# Nanobody substitutions at the RNA-binding domain of ribonuclease 3

The surface this nanobody covers spans two helices, a pair of strands and adjoining loops on the double-stranded RNA-binding domain of ribonuclease 3 from Leuconostoc mesenteroides subsp. mesenteroides. Leucine, isoleucine and alanine lie there among charged side chains. All structures and effects on binding described here come from a structure prediction model and are best read as plausible estimates, since none has been measured.

Target sequence: DFKSRLQERLQTKGSVDIDYQTEKEEQLSDNTQLFEASVSANDKELARGTGKSIKDAEKAAARAALKILED

Starting nanobody sequence: ELQLVESGGGLVQAGGSLTVSCAASGDVDIIYGMGWSRQAPGKERELVAEIKVYNFIHYADTVKGRFTISRDNAKNTLYLQMNSLKPEDTAMYYCAALTRYSPGGEFSHWGQGTQVTVSG

Residues are numbered sequentially along each chain, without an antibody numbering scheme. Each trial makes one substitution in the incumbent, the best binder up to that point.

## CDR3 facing a strand and the C-terminal helix

Trial 1 changes arginine 100 to isoleucine, and predicted affinity falls sharply. The arginine forms a salt bridge with target Glu45 and rests against target Arg48 despite their like charges. The variant cannot be placed reliably, but isoleucine has no charge to offer the glutamate, which may explain the loss.

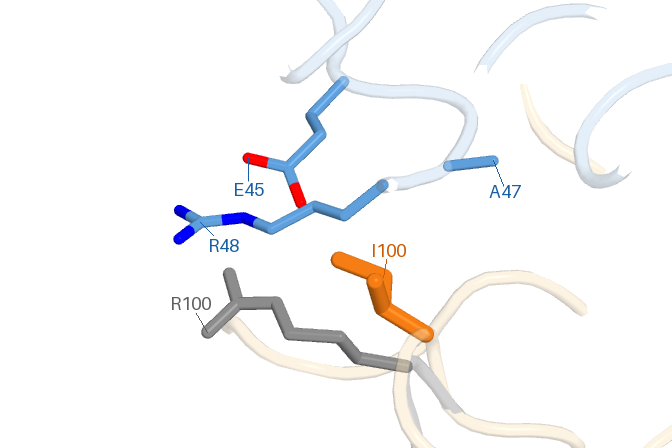
Arginine 100 (gray) to isoleucine (orange), overlaid on the incumbent's pose, with target Glu45, Ala47 and Arg48 in blue. Each close-up shows one of several predicted models, with close polar atoms joined by dashes; the text counts only contacts that most of the models share.

Trial 2, glycine 104 to tryptophan, also brings a large fall in predicted affinity. The glycine only grazes target Lys67, and the variant has no dependable binding geometry. A bulky, rigid indole may be hard to accommodate in this part of the loop.

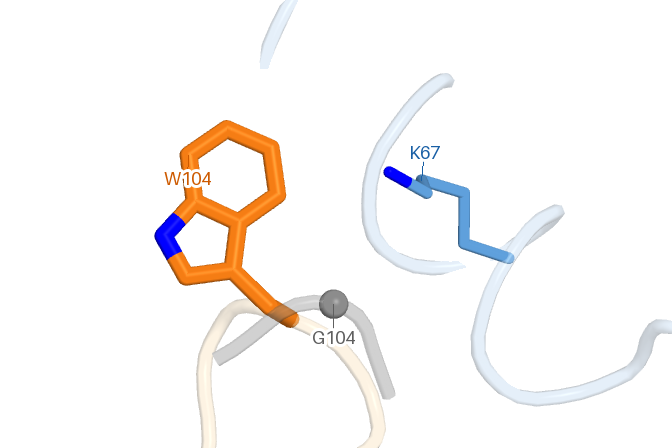
Glycine 104 to tryptophan, with target Lys67.

In trial 3, arginine 100 becomes tyrosine, and predicted affinity falls far below the incumbent's. Tyrosine can donate a hydrogen bond but cannot reproduce the salt bridge to target Glu45. Its placement is uncertain, though the result suggests that polarity alone is insufficient here.

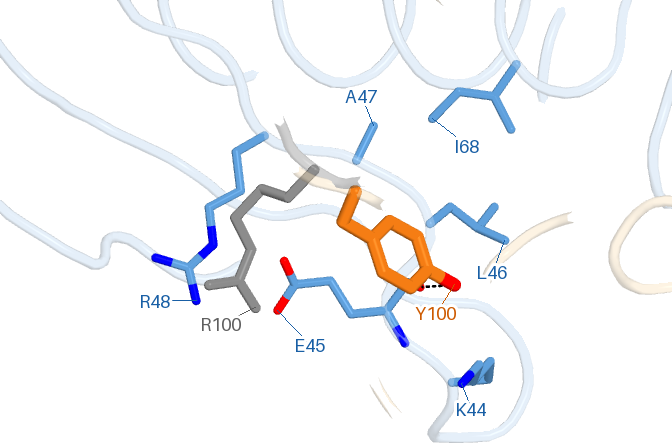
Arginine 100 to tyrosine, with target residues including Glu45, Arg48 and Ile68.

## CDR2 beside the N-terminal helix

Trial 4 takes tyrosine 54 to tryptophan, and predicted affinity falls. The tyrosine lies against target Leu10, Lys13, Ala41 and Asn42 and hydrogen bonds to the backbone of Ser15. No trustworthy complex emerges for the variant, whose larger ring lacks the hydroxyl and may fit poorly between helix and strand.

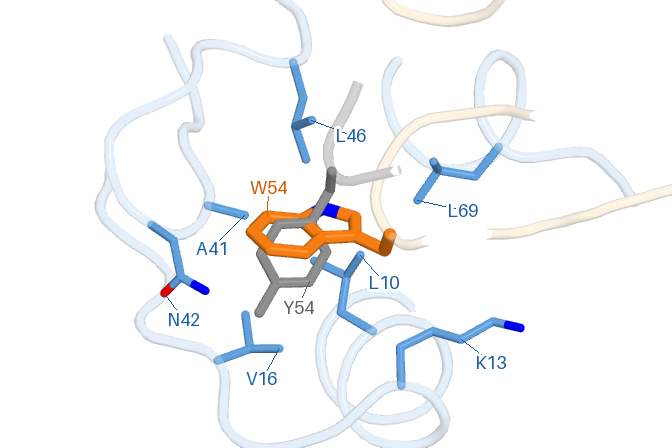
Tyrosine 54 to tryptophan, with target residues including Leu10, Lys13, Ala41 and Asn42.

With phenylalanine 56 changed to tryptophan in trial 5, predicted affinity falls steeply. The phenyl ring contacts Arg9, Leu10 and Lys13 on one target helix and Leu69 on the other, where leucines and the aliphatic stems of basic residues suit a nonpolar group. The variant's position is unresolved, so crowding by the indole is only an inference.

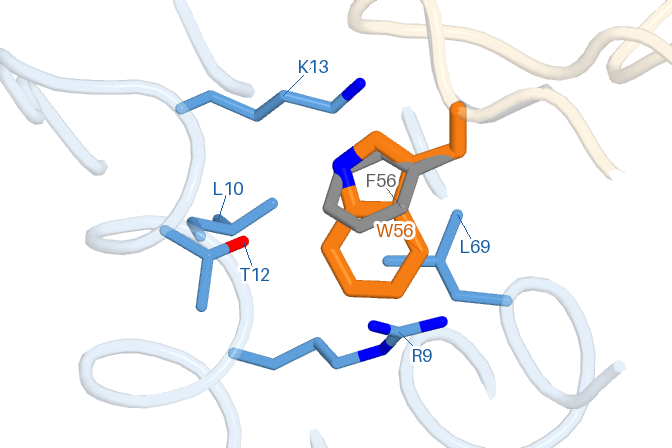
Phenylalanine 56 to tryptophan, overlaid on the incumbent's pose, near target Arg9, Leu10, Lys13 and Leu69.

Trial 6 changes phenylalanine 56 to isoleucine, and again the fall in predicted affinity is large. The variant yields no reliable contacts. Isoleucine is hydrophobic, but its shorter, branched shape probably cannot span the two target helices as the flat ring does.

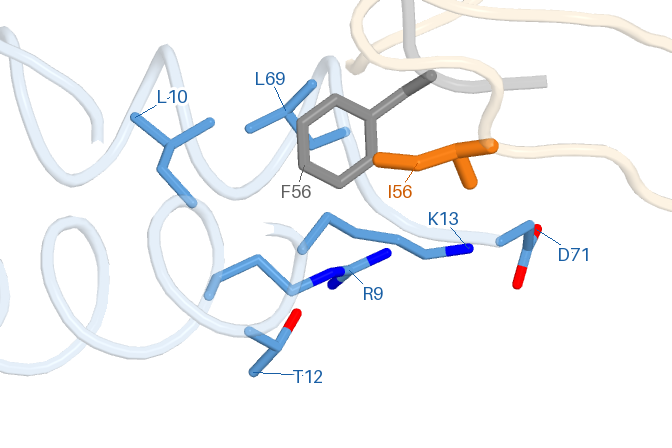
Phenylalanine 56 to isoleucine, near target Arg9, Leu10, Lys13 and Leu69.

Asparagine 55 to serine, in trial 7, makes predicted affinity fall sharply. The asparagine hydrogen bonds to target Lys13 through its backbone, which serine could also do, yet the variant has no well-defined placement. The contacts do not explain this result, and the starting design remains the incumbent.

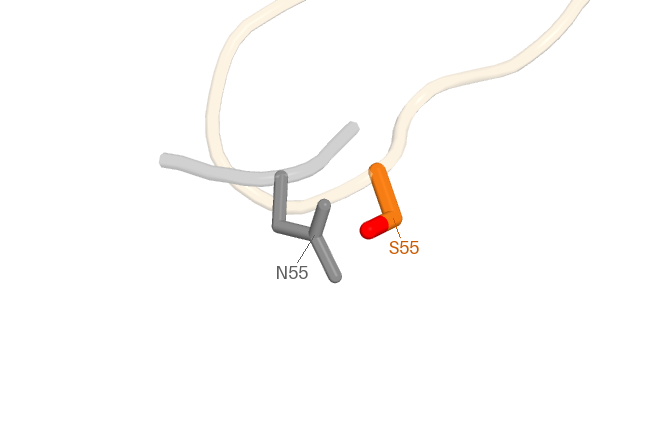
Asparagine 55 to serine, with no target residue close enough to be drawn.

## CDR3 along the C-terminal helix

Trial 8 changes glycine 104 to glutamine and leaves predicted affinity essentially unchanged. Like glycine, glutamine only brushes target Lys67. The position apparently tolerates a flexible side chain better than tryptophan, without gaining from it, and the incumbent keeps its glycine.

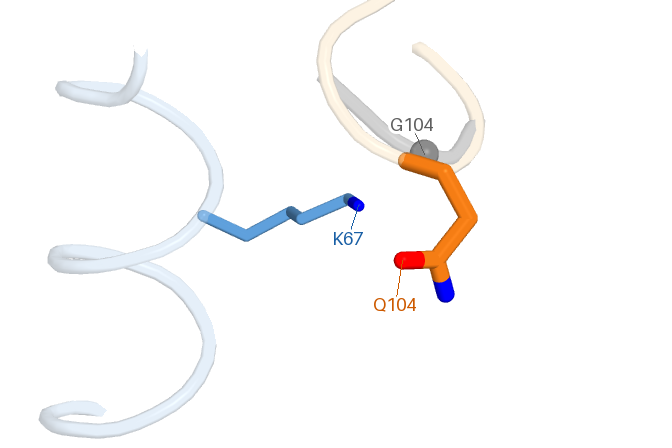
Glycine 104 to glutamine, with target Lys67.

Trial 9 takes glycine 105 to tyrosine, and predicted affinity rises sharply. The glycine has no consistent target contact, whereas the tyrosine lies against Ala64, Lys67 and Ile68 of the target helix. Covering this largely nonpolar patch with a ring probably accounts for the gain. The variant becomes the incumbent.

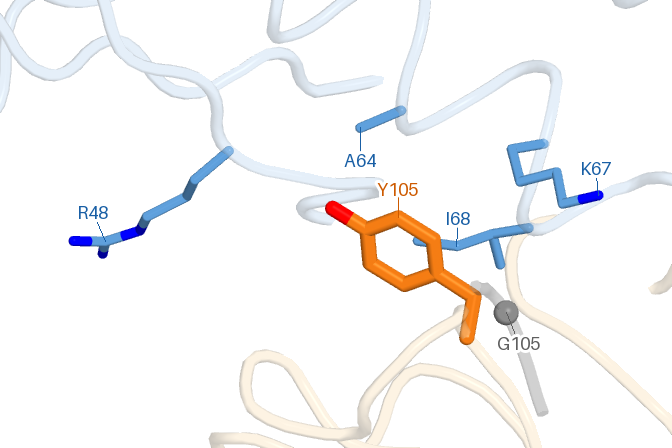
Glycine 105 to tyrosine, with target Arg48, Ala64, Lys67 and Ile68.

## The CDR2 tip and the target strands

In trial 10, valine 53 becomes tryptophan, and predicted affinity falls by a wide margin. In the new incumbent the valine sits against target Leu46, a compact aliphatic pairing. The variant cannot be positioned with confidence, plausibly because an indole needs more room than the strand allows.

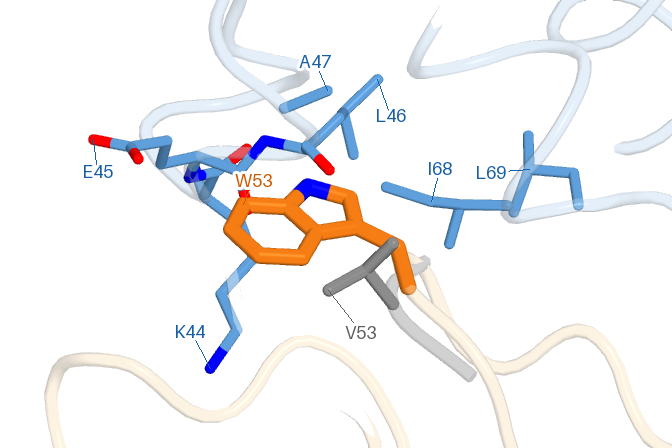
Valine 53 to tryptophan, overlaid on the incumbent's pose, near target Lys44, Leu46, Ile68 and Leu69.

When trial 11 changes asparagine 55 to aspartate, predicted affinity rises. The backbone hydrogen bond to target Lys13 persists, and no new contact accounts for the gain. Unlike serine, aspartate preserves the shape of asparagine, and its negative charge may suit the nearby lysine, although no salt bridge appears. Asp55 is carried forward with Tyr105.

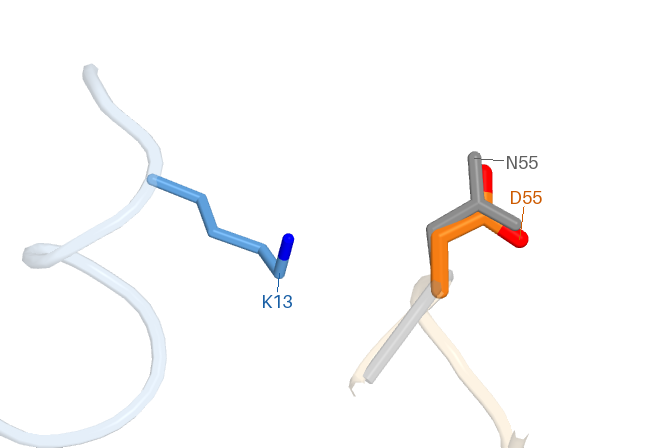
Asparagine 55 to aspartate, with target Lys13.

Trial 12, tyrosine 54 to phenylalanine, produces a fall in predicted affinity. Both rings contact target Leu10, Lys13, Val16, Ala41 and Asn42, but phenylalanine loses the tyrosine's hydrogen bond, which in this incumbent goes to Asn42. With the packing partners unchanged, the missing hydroxyl is the likely cause.

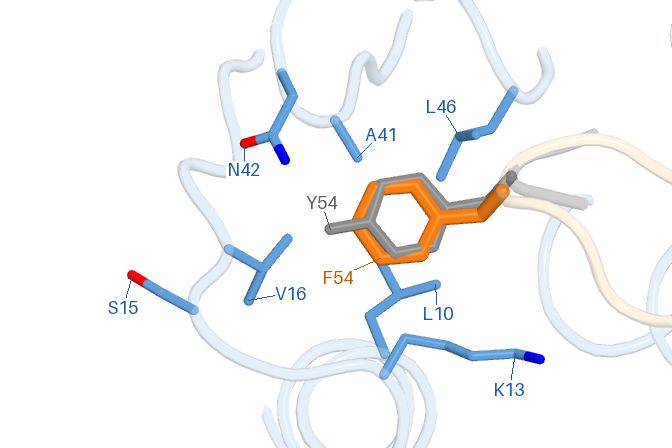
Tyrosine 54 to phenylalanine, near target Leu10, Lys13, Val16, Ala41 and Asn42.

Trial 13 changes arginine 100 to aspartate in CDR3, and predicted affinity falls steeply. Aspartate might be expected to favor target Arg48, but it would also replace the salt bridge to target Glu45 with repulsion, and no credible binding mode results. Together with isoleucine and tyrosine, it points to a preference for a long, positive side chain.

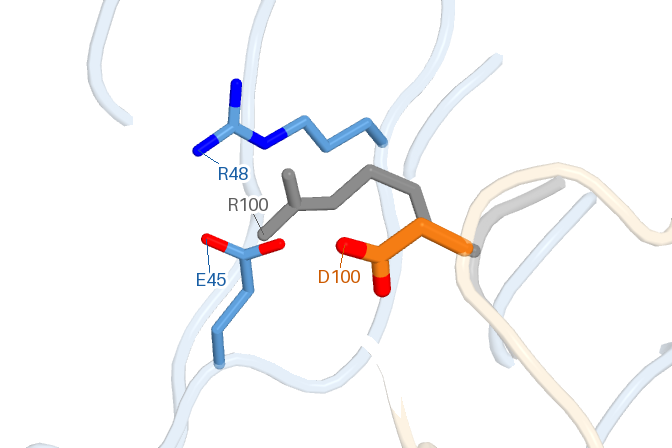
Arginine 100 to aspartate, overlaid on the incumbent's pose, with target Glu45 and Arg48.

## CDR1 and CDR2 across the helices and strands

With glycine 33 changed to valine in trial 14, predicted affinity rises. This CDR1 glycine makes no stable target contact, and valine only just reaches target Ile68. Nearby, binder Val53 gains contact with target Leu69, and a hydrogen bond from binder Lys52 moves along the target backbone from Ile68 to Leu69. The benefit may therefore be indirect, through a small reseating of the loops. Val33 joins Asp55 and Tyr105 in the incumbent.

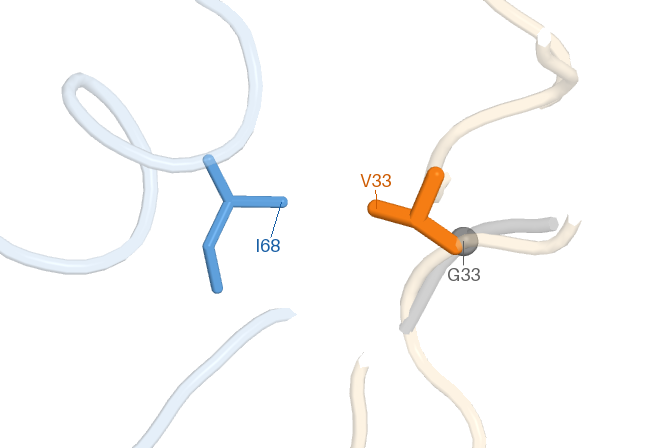
Glycine 33 to valine, with target Ile68.

Trial 15 takes aspartate 55 to tryptophan, and predicted affinity falls sharply. The aspartate now only skims target Lys13. Tryptophan contacts target Leu10, Lys13 and Val16, hydrogen bonds to the Leu10 backbone, and bonds to Lys13 through its own backbone. However, binder Tyr54 loses its packing against those same residues, suggesting that tryptophan displaces a better-suited neighbor. Target Lys44 also gains a backbone hydrogen bond from binder Ile31 but comes close to the like charge of binder Arg71.

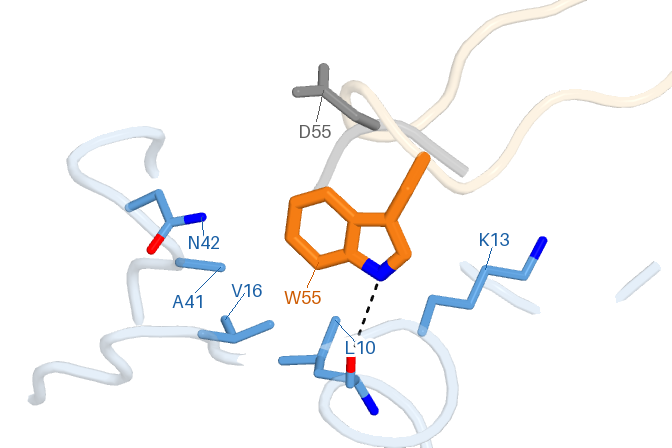
Aspartate 55 to tryptophan, with the incumbent overlaid on the variant's pose, near target Leu10, Lys13 and Val16.

Tyrosine 32 to leucine, in trial 16, causes a large fall in predicted affinity. This CDR1 tyrosine hydrogen bonds to target Glu45 and lies across Glu45, Leu46, Ala47 and Ile68, of which leucine retains only Leu46 and Ile68. Binder Val53 trades target Leu46 and Leu69 for Lys44, and binder Phe56 also loses Leu69. New backbone hydrogen bonds, linking binder Asp29 to target Lys44 and binder Lys52 to target Ile68, apparently do not compensate. The tyrosine seems both to hold the strand and to help position CDR2.

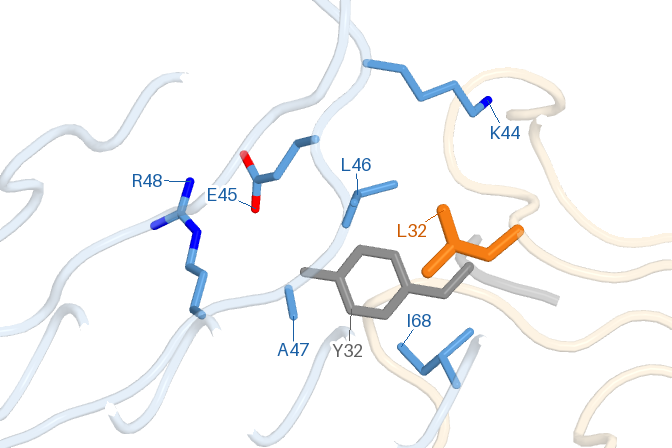
Tyrosine 32 to leucine, near target Glu45, Leu46, Ala47 and Ile68.

In trial 17, lysine 52 becomes phenylalanine, and predicted affinity falls far below the incumbent's. This CDR2 lysine rests on target Leu69, hydrogen bonds to the backbones of Leu69 and Glu70, and forms a salt bridge with Asp71. An ammonium group suits the exposed carbonyls at the end of a helix. The variant's geometry is uncertain, but a phenyl ring can supply none of these polar interactions.

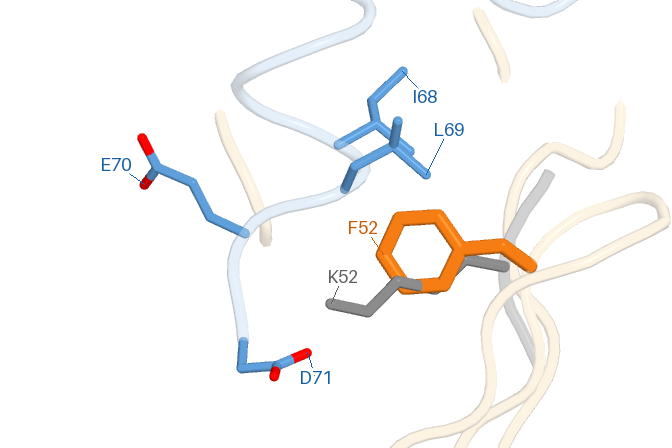
Lysine 52 to phenylalanine, overlaid on the incumbent's pose, with target Ile68, Leu69, Glu70 and Asp71.

Trial 18 changes phenylalanine 56 to glutamine, and predicted affinity falls steeply. No reliable arrangement replaces the ring's contacts with target Arg9, Leu10, Lys13 and Leu69. A flexible amide probably matches this surface poorly, and alongside tryptophan and isoleucine it suggests that both shape and nonpolar character matter.

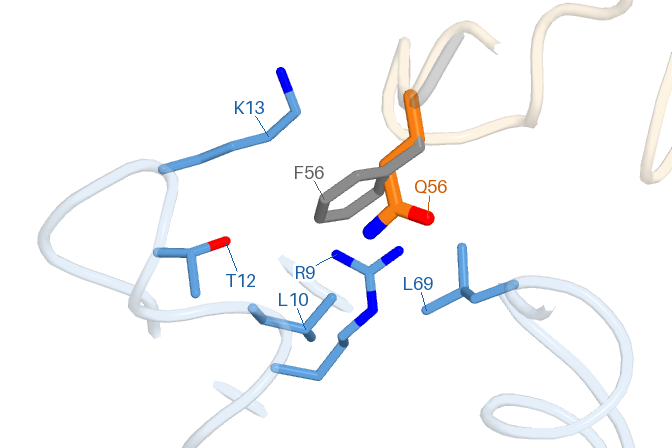
Phenylalanine 56 to glutamine, overlaid on the incumbent's pose, near target Arg9, Leu10, Lys13 and Leu69.

## The whole interface

The best design overall is the variant from trial 14, combining glycine 33 to valine, asparagine 55 to aspartate and glycine 105 to tyrosine. Its predicted affinity is far above that of the starting design, and its interface is modelled with confidence.

Final nanobody sequence: ELQLVESGGGLVQAGGSLTVSCAASGDVDIIYVMGWSRQAPGKERELVAEIKVYDFIHYADTVKGRFTISRDNAKNTLYLQMNSLKPEDTAMYYCAALTRYSPGYEFSHWGQGTQVTVSG

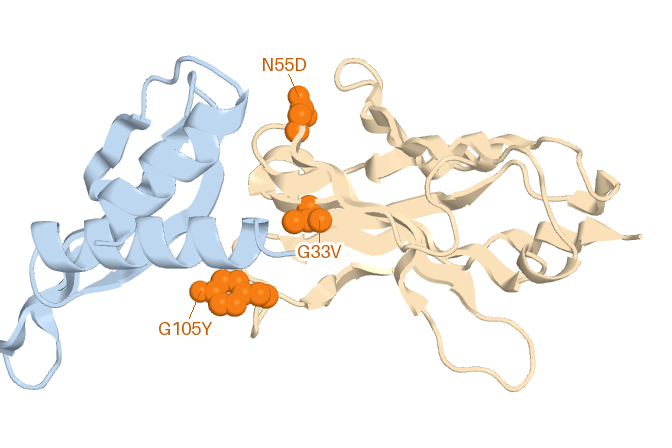
The final complex, with the target in pale blue, the binder in pale orange and the substituted side chains of Val33, Asp55 and Tyr105 as orange spheres.

The predictions favor a binder that covers this target's nonpolar patches with aromatic rings of closely matched size. Binder Tyr105 lies along the C-terminal helix and Phe56 bridges the two helices, while Tyr32 and Tyr54 combine ring packing with hydrogen bonds to target Glu45 and Asn42, respectively. Long, positive side chains are favored opposite the acidic residues, with binder Lys52 at the helix end beside target Asp71 and binder Arg100 beside target Glu45. Compact residues suit the supporting positions of the binder: valine at 33 and 53, and aspartate at 55.

The predictions disfavor removing either positive charge, giving up the hydrogen-bonding tyrosines, exchanging the phenyl ring at 56 for a larger, branched or polar group, or shortening position 55 to serine. Tryptophan lowers predicted affinity at every position where it is tried, even where it makes new contacts. Added bulk is most favored where it reaches target surface without displacing a neighbor that already fits.